Editing an antibody against a DUF317 domain-containing protein

The surface this antibody Fv covered included a helix near the target's C-terminus, a short strand and nearby loop residues. The target was a DUF317 domain-containing protein from Micromonosporaceae, possibly just one domain of it. Every structure and binding outcome here was computed, not measured.

Target sequence: MFGFLKKRRLPAGQRPDLAADERVLSWAGTTGDNVVVVTNLGLWLPGAGERLGWHEIHKATWSGRQLTLIAAHELPADDPGDYVVMQDLPPLVLPLPDPDRVPEHIRTRVNKSIGHTSHHPLEAGFGVRVVARRVSGVDGLRWTVRYDEGVDPAAPGVAEQTAALVSWARESIGTPATA

Starting antibody: VH: EVQLQQSGPELVQPGASVKISCKTSGYNITDRIMHWVKQSHGKSLEWIGGILAKHDHRSYKQSFKDKATLTVDKSSSTAYMELNSLTSEDSAVYYCATLGWAYWGQGTLVTVSA VL: DILLTQSPAILSVSPGERVSFSCRASQSVLDNFHWFQQRINGSPRLLIEYATTLASGIPSRFSGSGSGTDFTLTINSVESEDIADYYCQQIINPPYTFGSGTKLEIK

Computed backbone of the complex, before any changes:
């Protein structure tokens, strides 16, 4: 299809059910005649039927040929406090033989969703990462934590130390609010 | 009005300790990080550490972990920094700062005599 | 530790000139970055918070720009009261660090 043909378009059968204020920014084919679709609100993965918010993507890397994504989901808690504990999902690897601007758009959007990130040691040399994310369409920041491998969140003192570190981080990046 | 008033200049001998105060008003001292900063003559600013009293949580730059001790007395709204085992390298102006770095004390000159 | 490299060490300008101060971080600090002014015998004074936001009470001739690793403080029209040392600071992660400073002189 050359010369006088229209610009590359997302096939209708592969178009996600977009929200009213959602716009496609770019898309690319991947294996099995599947597509990945970048929007202003997030990333549509093949076969999922749901959109990952930009704030749900911990890491996205582009090899020049393959997109590797690490998303995370929220762990439930009985008394969650001022933050949510996140658990990484297994890496997802998506070959993009014709990537268009998809890797660039993902990088930009994931980076833009991060308001703060820092890593802190806990007792006994284990660590926790404190991350504040911007959620599309929601005011303020969503405070999350991710523990290093080997940390037991239920171990004595871990929740208290985590709460102190999150409180420190929230104070340090400054709320727009006054004292 | 937020104010931070530090204790006056100190002249001390090597090996001694000094305790600098930072009296606050106009906000709740326990809700915000009190930072402490060192400035040697003609040199840049160096963060020593901070204390968030509502969690009794302290963070120190590694080089100051065994040098400085940070405390807060809630009843007097006063933050303290104690420096131990003083040497000539500890001679500096020391500042307290809080409320997202918007408010600074006037500084306390510590001189460690030879 | 995150290293902040300020340049130049000294800026000499005439009154009314536009001047810019540069600060580079050894790794991304997002927008968690401040600029301070320190006049002779004075405490540091917050000028720009979060890379671009003018702090309370600071004249509009001051502005900040940048994100990530490269940051700029600008005075659009220098006044004699602007003679001071200027420091950058990152606040993303302890230990918080400052640049070595840039001295502003008026010719």
């Amino acid at each position: 299809m050359f010369g006088f043909l229209k610009k590359r378009r997302l096939p209708a059968g592969q178009r996600p059910d977009l929200a009213a204020d959602e716009r496609v920014l770019s898309w690319a084919g991947t294996t099995g005649d599947n597509v990945v679709v970048v929007t202003n609100l997030g990333l549509w993965l093949p076969g999922a039927g749901e959109r990952l918010g930009w704030h749900e993507i911990h890491k996205a890397t582009w090899s020049g040929r393959q997109l590797t994504l690490i998303a995370a989901h929220e762990l439930p808690a009985d008394d969650p406090g001022d933050y949510v504990v996140m658990q990484d999902l297994p890496p997802l690897v998506l070959p993009l033989p014709d990537p268009d601007r998809v890797p660039e758009h993902i990088r930009t959007r994931v980076n833009k969703s991060i308001g703060h990130t820092s890593h802190h040691p806990l007792e006994a040399g284990f660590g926790v990462r404190v991350v504040a994310r911007r959620v599309s369409g929601v005011d303020g920041l969503r405070w999350t934590v991710r523990y290093d491998e080997g940390v037991d969140p239920a171990a004595p003192g871990v929740a208290e130390q985590t709460a102190a570190l999150v409180s420190w981080a929230r104070e340090s990046i400054g709320t727009p609010a006054t004292a | 009005e937020v104010q931070l008033q530090q204790s006056g200049p100190e002249l001390v001998q090597p090996g001694a300790s000094v305790k600098i105060s930072c009296k606050t008003s106009g906000y709740n001292i326990t809700d915000r990080i009190m930072h402490w900063v060192k400035q040697s003559h003609g040199k840049s600013l160096e963060w020593i550490g901070g204390i968030l009293a509502k969690h009794d949580h302290r963070s120190y730059k590694q080089s100051f972990k065994d040098k400085a001790t940070l405390t807060v007395d809630k009843s007097s709204s006063t933050a303290y920094m104690e420096l131990n085992s003083l040497t000539s390298e500890d001679s500096a102006v020391y500042y307290c700062a809080t409320l997202g770095w918007a408010y600074w004390g006037q500084g306390t000159l510590v001189t460690v005599s030879a | 530790d995150i290293l902040l490299t300020q340049s130049p060490a000294i800026l000499s300008v005439s009154p009314g000139e536009r001047v810019s101060f540069s600060c580079r971080a050894s790794q991304s600090v997002l927008d968690n970055f401040h600029w301070f002014q320190q006049r002779i015998n004075g405490s540091p004074r917050l000028l720009i918070e979060y890379a671009t936001t003018l702090a309370s009470g600071i004249p509009s001739r001051f502005s900040g720009s940048g994100s990530g690793t490269d940051f700029t403080l600008t005075i659009n029209s220098v006044e004699s009261e602007d003679i001071a040392d200027y420091y950058c600071q990152q606040i993303i992660n302890p230990p918080y660090t400052f640049g070595s400073g840039t001295k502003l002189e008026i010719k």

H: marks the antibody's heavy chain and L: its light chain, each numbered sequentially, and target residues carry no prefix. At the start, the heavy chain lay against the helix from Ala164 to Glu171, while the light chain reached the helix's end and the strand around His116. Each step edited the running best, initially this design.

The first step changed H:leucine 52 to serine and L:isoleucine 92 to threonine, and the predicted binding verdict was unfavorable. H:Leu52, in CDR-H2, had packed against Ser167 and Trp168, whereas serine hydrogen-bonded to Glu171. L:Thr92, in CDR-L3, gained a backbone hydrogen bond with His116, but the H:Arg32 salt bridge to Glu171 disappeared. The new polar contacts apparently could not repay the lost packing and charge pairing.

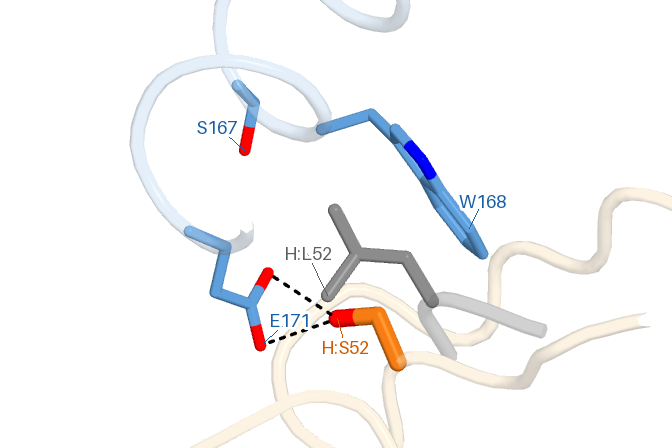
H:leucine 52 to serine near Ser167, Trp168 and Glu171, with the old side chain gray, the new one orange and target residues blue. These views use one predicted model apiece and draw its polar contacts as dashes; the text counts only contacts that most of the models share.

Next came H:glycine 50 to serine with H:leucine 52 to tyrosine, and the variant's predicted affinity probably sank below the running best. Serine pressed on Trp168, which glycine had only grazed. Tyrosine kept leucine's partners, reached Glu171 and hydrogen-bonded to Ser167, while H:His57 lost Ala164. The added bulk may have crowded CDR-H2 against the helix.

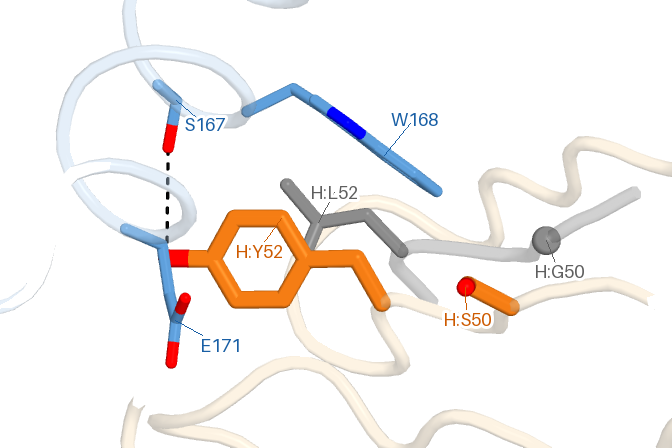
H:leucine 52 to tyrosine and H:glycine 50 to serine, with Ser167, Trp168 and Glu171.

For H:isoleucine 33 to methionine with H:histidine 55 to phenylalanine, there was reason to expect much weaker binding. The variant could not be placed reliably on the target. H:Ile33, in CDR-H1, had packed against Trp168 and Glu171, and H:His55 had made a hydrogen bond to Ser167 that phenylalanine's ring cannot form. Either edit could have been responsible.

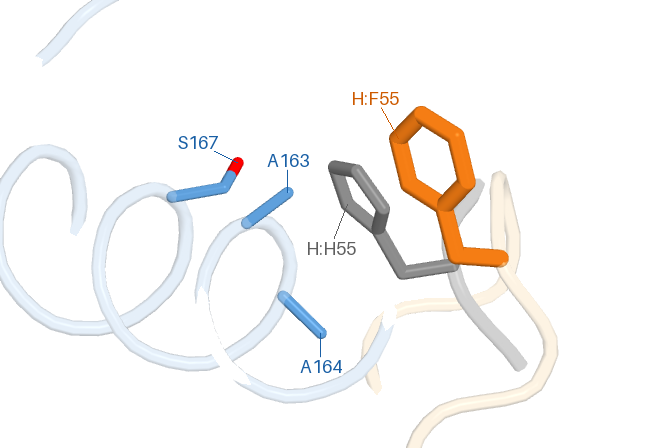
H:histidine 55 to phenylalanine, overlaid on the earlier pose near Ala163, Ala164 and Ser167.

Set against the running best, L:aspartate 31 to glutamate with L:tyrosine 50 to threonine was predicted to bind more strongly. Glutamate, one carbon longer, turned a glancing CDR-L1 contact with Arg134 into a salt bridge. Threonine, in CDR-L2, gave up tyrosine's packing on Ile173 and its hydrogen bonds to the Ile173 and Gly174 backbone, so these seemed dispensable. H:His55 also reached Ala163. Both edits were carried forward.

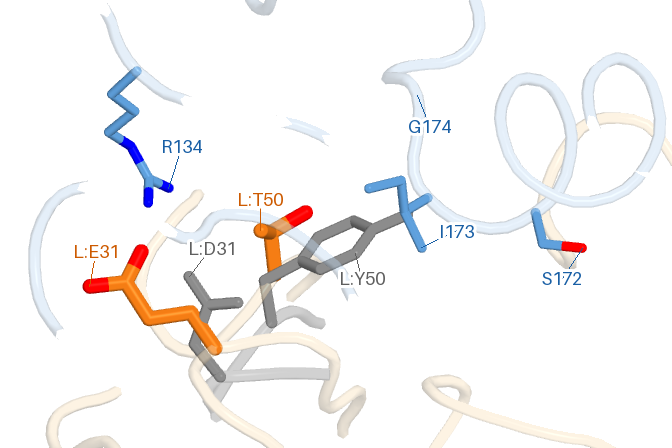
L:tyrosine 50 to threonine and L:aspartate 31 to glutamate, with Arg134, Ser172, Ile173 and Gly174.

When L:leucine 30 to valine and L:proline 94 to phenylalanine were introduced, the modelled complex was about as tight as before. The shorter valine let go of His116, while phenylalanine filled space against His120 and Trp168. New contacts appeared at Thr175, Pro176 and His116, but the Arg134 salt bridge and the L:Tyr96 hydrogen bond to Ser172 vanished. Gains and losses plausibly cancelled, and neither edit was kept.

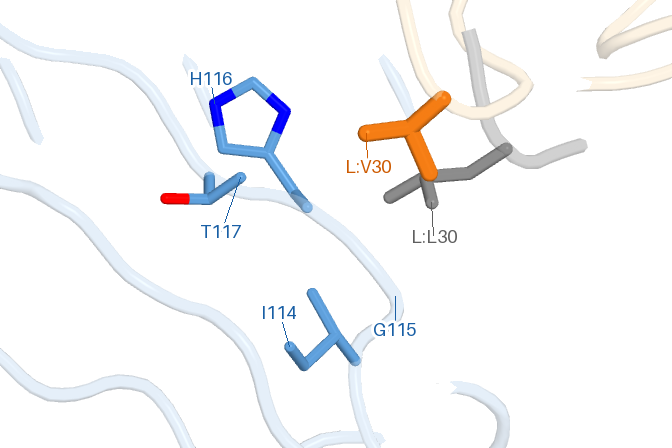
L:leucine 30 to valine beside Ile114, Gly115, His116 and Thr117.

For H:glycine 50 to serine with L:tyrosine 96 to phenylalanine, the computed verdict was strongly unfavorable. No dependable binding arrangement emerged. Phenylalanine lacks the hydroxyl with which L:Tyr96, in CDR-L3, had hydrogen-bonded to Trp168 and Ser172. That loss was a likely contributor, although the serine beside Trp168 could have shared the blame.

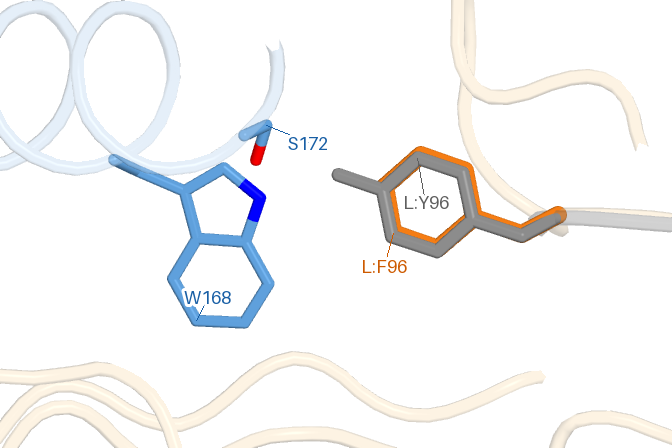
L:tyrosine 96 to phenylalanine, overlaid on the earlier pose with Trp168 and Ser172.

With H:histidine 57 to phenylalanine and L:isoleucine 92 to aspartate, predicted affinity probably rose above the running best. Phenylalanine kept histidine's contacts with Ala164 and Trp168 and added Leu165, a nonpolar patch well suited to its ring. Aspartate made a backbone hydrogen bond with His116, which isoleucine had only brushed. The framework residue H:Trp47 met Trp168 and L:Glu49 bonded to the Ala177 backbone, although the Arg134 salt bridge dropped out. Both edits joined the running best.

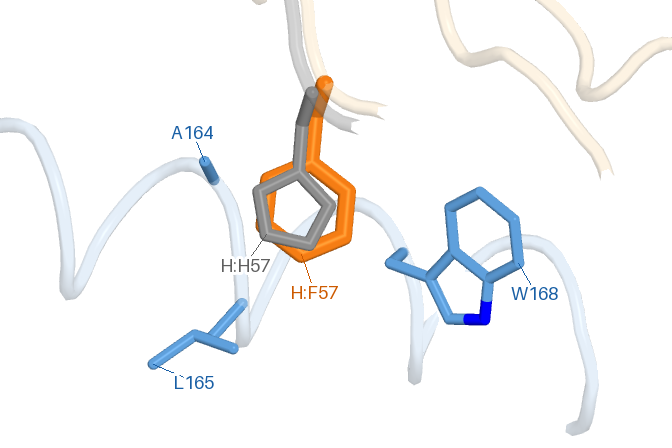
H:histidine 57 to phenylalanine with Ala164, Leu165 and Trp168.

There was reason to expect that H:arginine 32 to histidine with H:glycine 100 to arginine left binding about level. Histidine replaced the salt bridge to Glu171 with a hydrogen bond. In CDR-H3, where glycine had hardly met the target, arginine lay along Glu171 and Gly174 to Pro176, bonding to the Glu171 and Thr175 backbone. The Arg134 salt bridge returned and the bond to Ala177 went. The changes may have offset one another, and the pair was dropped.

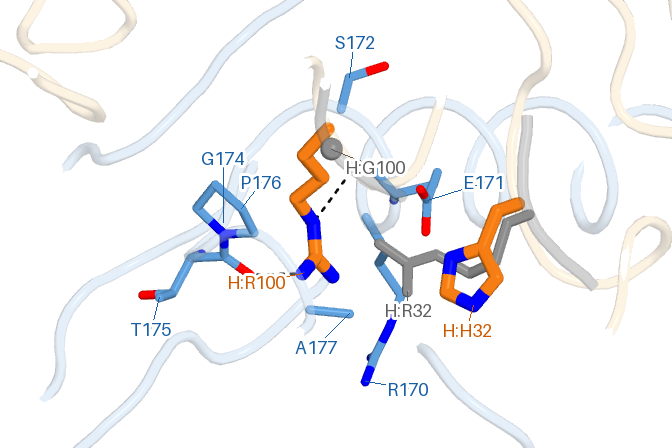
H:glycine 100 to arginine and H:arginine 32 to histidine, with the target from Arg170 to Ser172 and Gly174 to Ala177.

Compared with the running best, H:glycine 50 to proline with L:glutamate 31 to glycine gave far weaker predicted binding. The variant's position on the target was too uncertain to read contacts from. Proline may have distorted the backbone beside Trp168, while glycine removed the acid near Arg134.

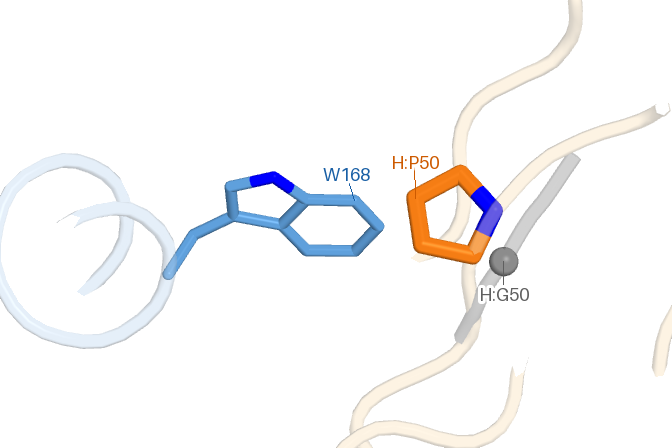
H:glycine 50 to proline, overlaid on the earlier pose beside Trp168.

When H:serine 59 to tryptophan and H:alanine 102 to phenylalanine went in, the complex was predicted to be essentially no tighter or looser. Tryptophan extended serine's contact with Trp168 to His120 and Leu165, and phenylalanine, in CDR-H3, settled on Ala177, which alanine had skimmed. The contacts did not explain why this extra packing brought no benefit. Neither edit was kept.

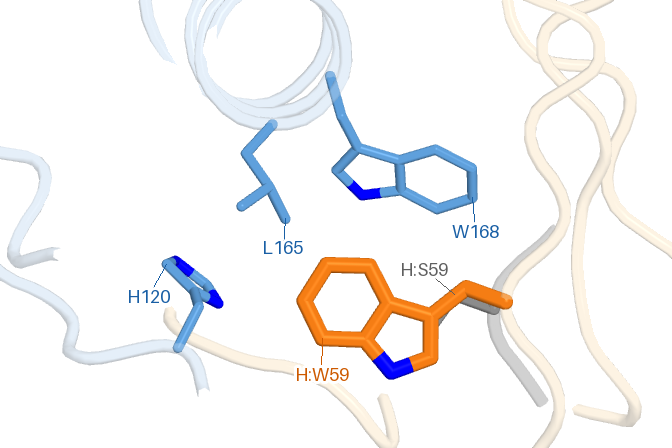
H:serine 59 to tryptophan with His120, Leu165 and Trp168.

Pairing H:alanine 102 to phenylalanine with L:asparagine 32 to serine drew a neutral predicted verdict. Phenylalanine again rested on Ala177, while the smaller serine, in CDR-L1, gave up most of asparagine's contact with Ile173. Both effects may have been minor, and the running best stood.

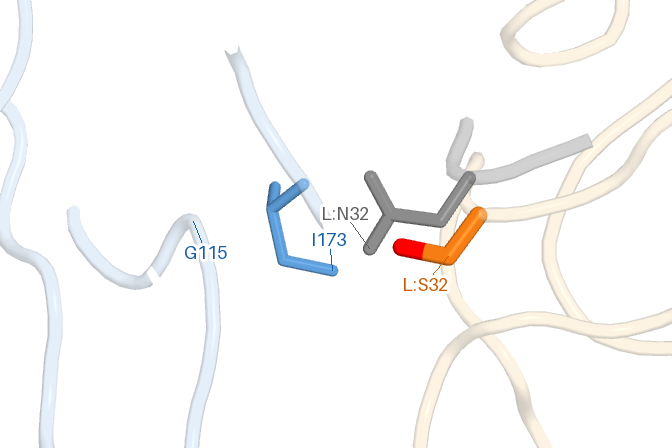
L:asparagine 32 to serine near Gly115 and Ile173.

The variant with H:glycine 50 to threonine and H:leucine 52 to valine probably fell far below the running best in predicted affinity. Threonine pressed on Trp168, as did L:Pro94 and L:Tyr96, but valine no longer reached Ser167, and H:His55 lost both its packing and its hydrogen bond there. Extra bulk at H:50 and a shorter side chain at H:52 may have tilted the loop away from Ser167.

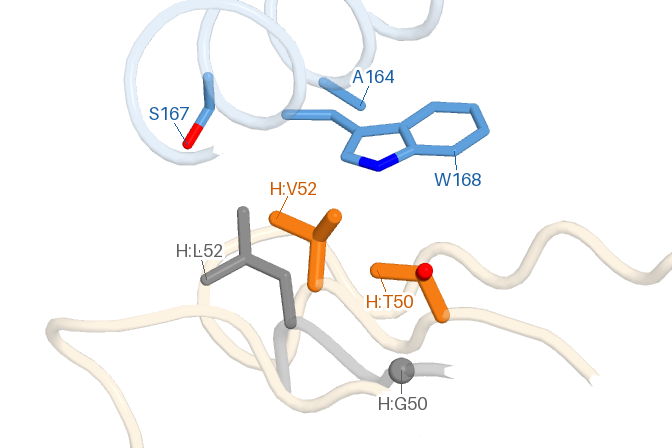
H:leucine 52 to valine and H:glycine 50 to threonine, with Ala164, Ser167 and Trp168.

For H:glycine 100 to arginine with L:asparagine 32 to tyrosine, there was reason to expect stronger binding. Arginine packed on Glu171 and hydrogen-bonded to the Ser172 and Thr175 backbone, beyond glycine's reach. Tyrosine kept the Ile173 contact and stretched to Gly115, packing there and bonding to its backbone. The Arg134 salt bridge re-formed, and L:Asp92 hydrogen-bonded to His116. The same arginine had been part of a level pair earlier, so its own share was unclear. Both edits were carried forward.

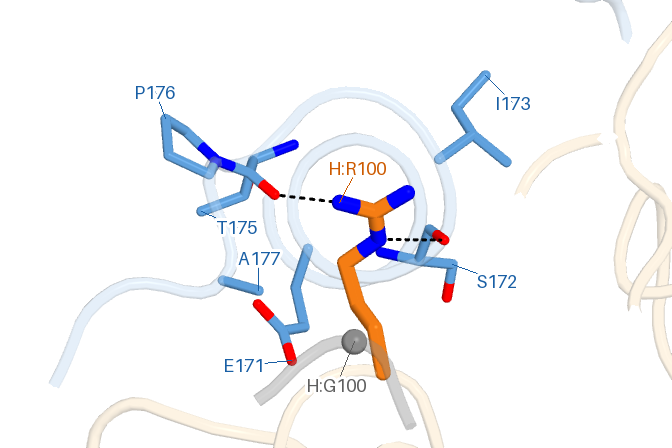
H:glycine 100 to arginine with Glu171, Ser172, Ile173, Thr175, Pro176 and Ala177.

Against the running best, H:arginine 32 to histidine with H:tryptophan 101 to phenylalanine was computed to bind about equally well. Histidine again traded the Glu171 salt bridge for a hydrogen bond, and H:Arg100 added contacts with Ser172 and Gly174. Neither ring at H:101 touched the target consistently. A polar partner for Glu171 seemed sufficient at H:32, but the edits were not retained.

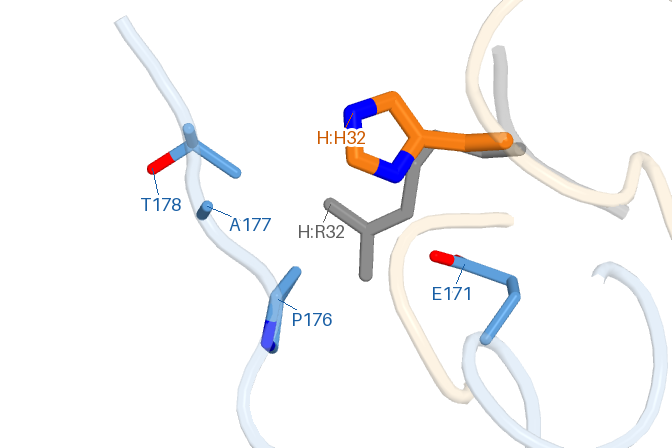
H:arginine 32 to histidine with Glu171, Pro176, Ala177 and Thr178.

When L:tyrosine 32 to asparagine and L:aspartate 92 to proline were introduced, the modelled complex was weaker. Asparagine only brushed Gly115 and Ile173, and proline could not maintain the hydrogen bond to His116. Together they probably loosened the light chain's hold on the strand.

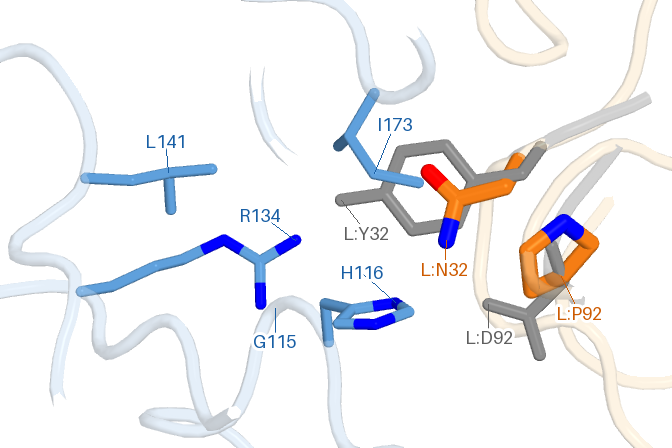
L:tyrosine 32 to asparagine and L:aspartate 92 to proline, with Gly115, His116, Arg134, Leu141 and Ile173.

The best design overall carried H:Phe57, H:Arg100, L:Glu31, L:Tyr32, L:Thr50 and L:Asp92. It was predicted to bind far better than the start, with moderate confidence in the modelled interface.

Final antibody: VH: EVQLQQSGPELVQPGASVKISCKTSGYNITDRIMHWVKQSHGKSLEWIGGILAKHDFRSYKQSFKDKATLTVDKSSSTAYMELNSLTSEDSAVYYCATLRWAYWGQGTLVTVSA VL: DILLTQSPAILSVSPGERVSFSCRASQSVLEYFHWFQQRINGSPRLLIETATTLASGIPSRFSGSGSGTDFTLTINSVESEDIADYYCQQIDNPPYTFGSGTKLEIK

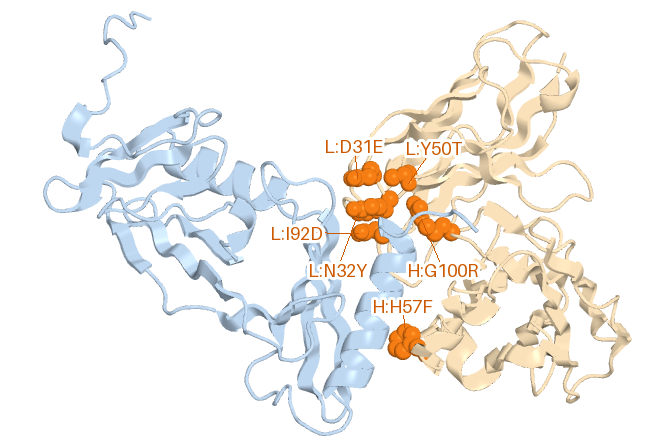
The whole final complex, with the target pale blue, the antibody pale orange and the side chains that differ from the start as orange spheres.

Because edits came in pairs, the lessons for single positions remained inferences. On the helix, the predictions favored nonpolar packing around Trp168 from H:Ile33, H:Trp47, H:Leu52 and H:Phe57, with hydrogen bonds from H:His55 to Ser167 and from L:Tyr96 to Trp168 and Ser172. Near Glu171 they favored arginine or histidine at H:32, and a long hydrogen-bond donor such as arginine at H:100 to reach the neighboring backbone. Toward the strand they favored tyrosine at L:32 to span Gly115 and Ile173, and a polar partner for His116, such as aspartate, at L:92. Glutamate at L:31 suited Arg134, although that salt bridge came and went.

The predictions argued against replacing H:Gly50 or H:Leu52, since every variant that did so fared worse, and against removing the polar groups of H:His55 or L:Tyr96. Larger rings at H:59, H:102 and L:94 added contact without a net predicted gain. What they favored was a close fit around Trp168, held by well-placed polar contacts on either side.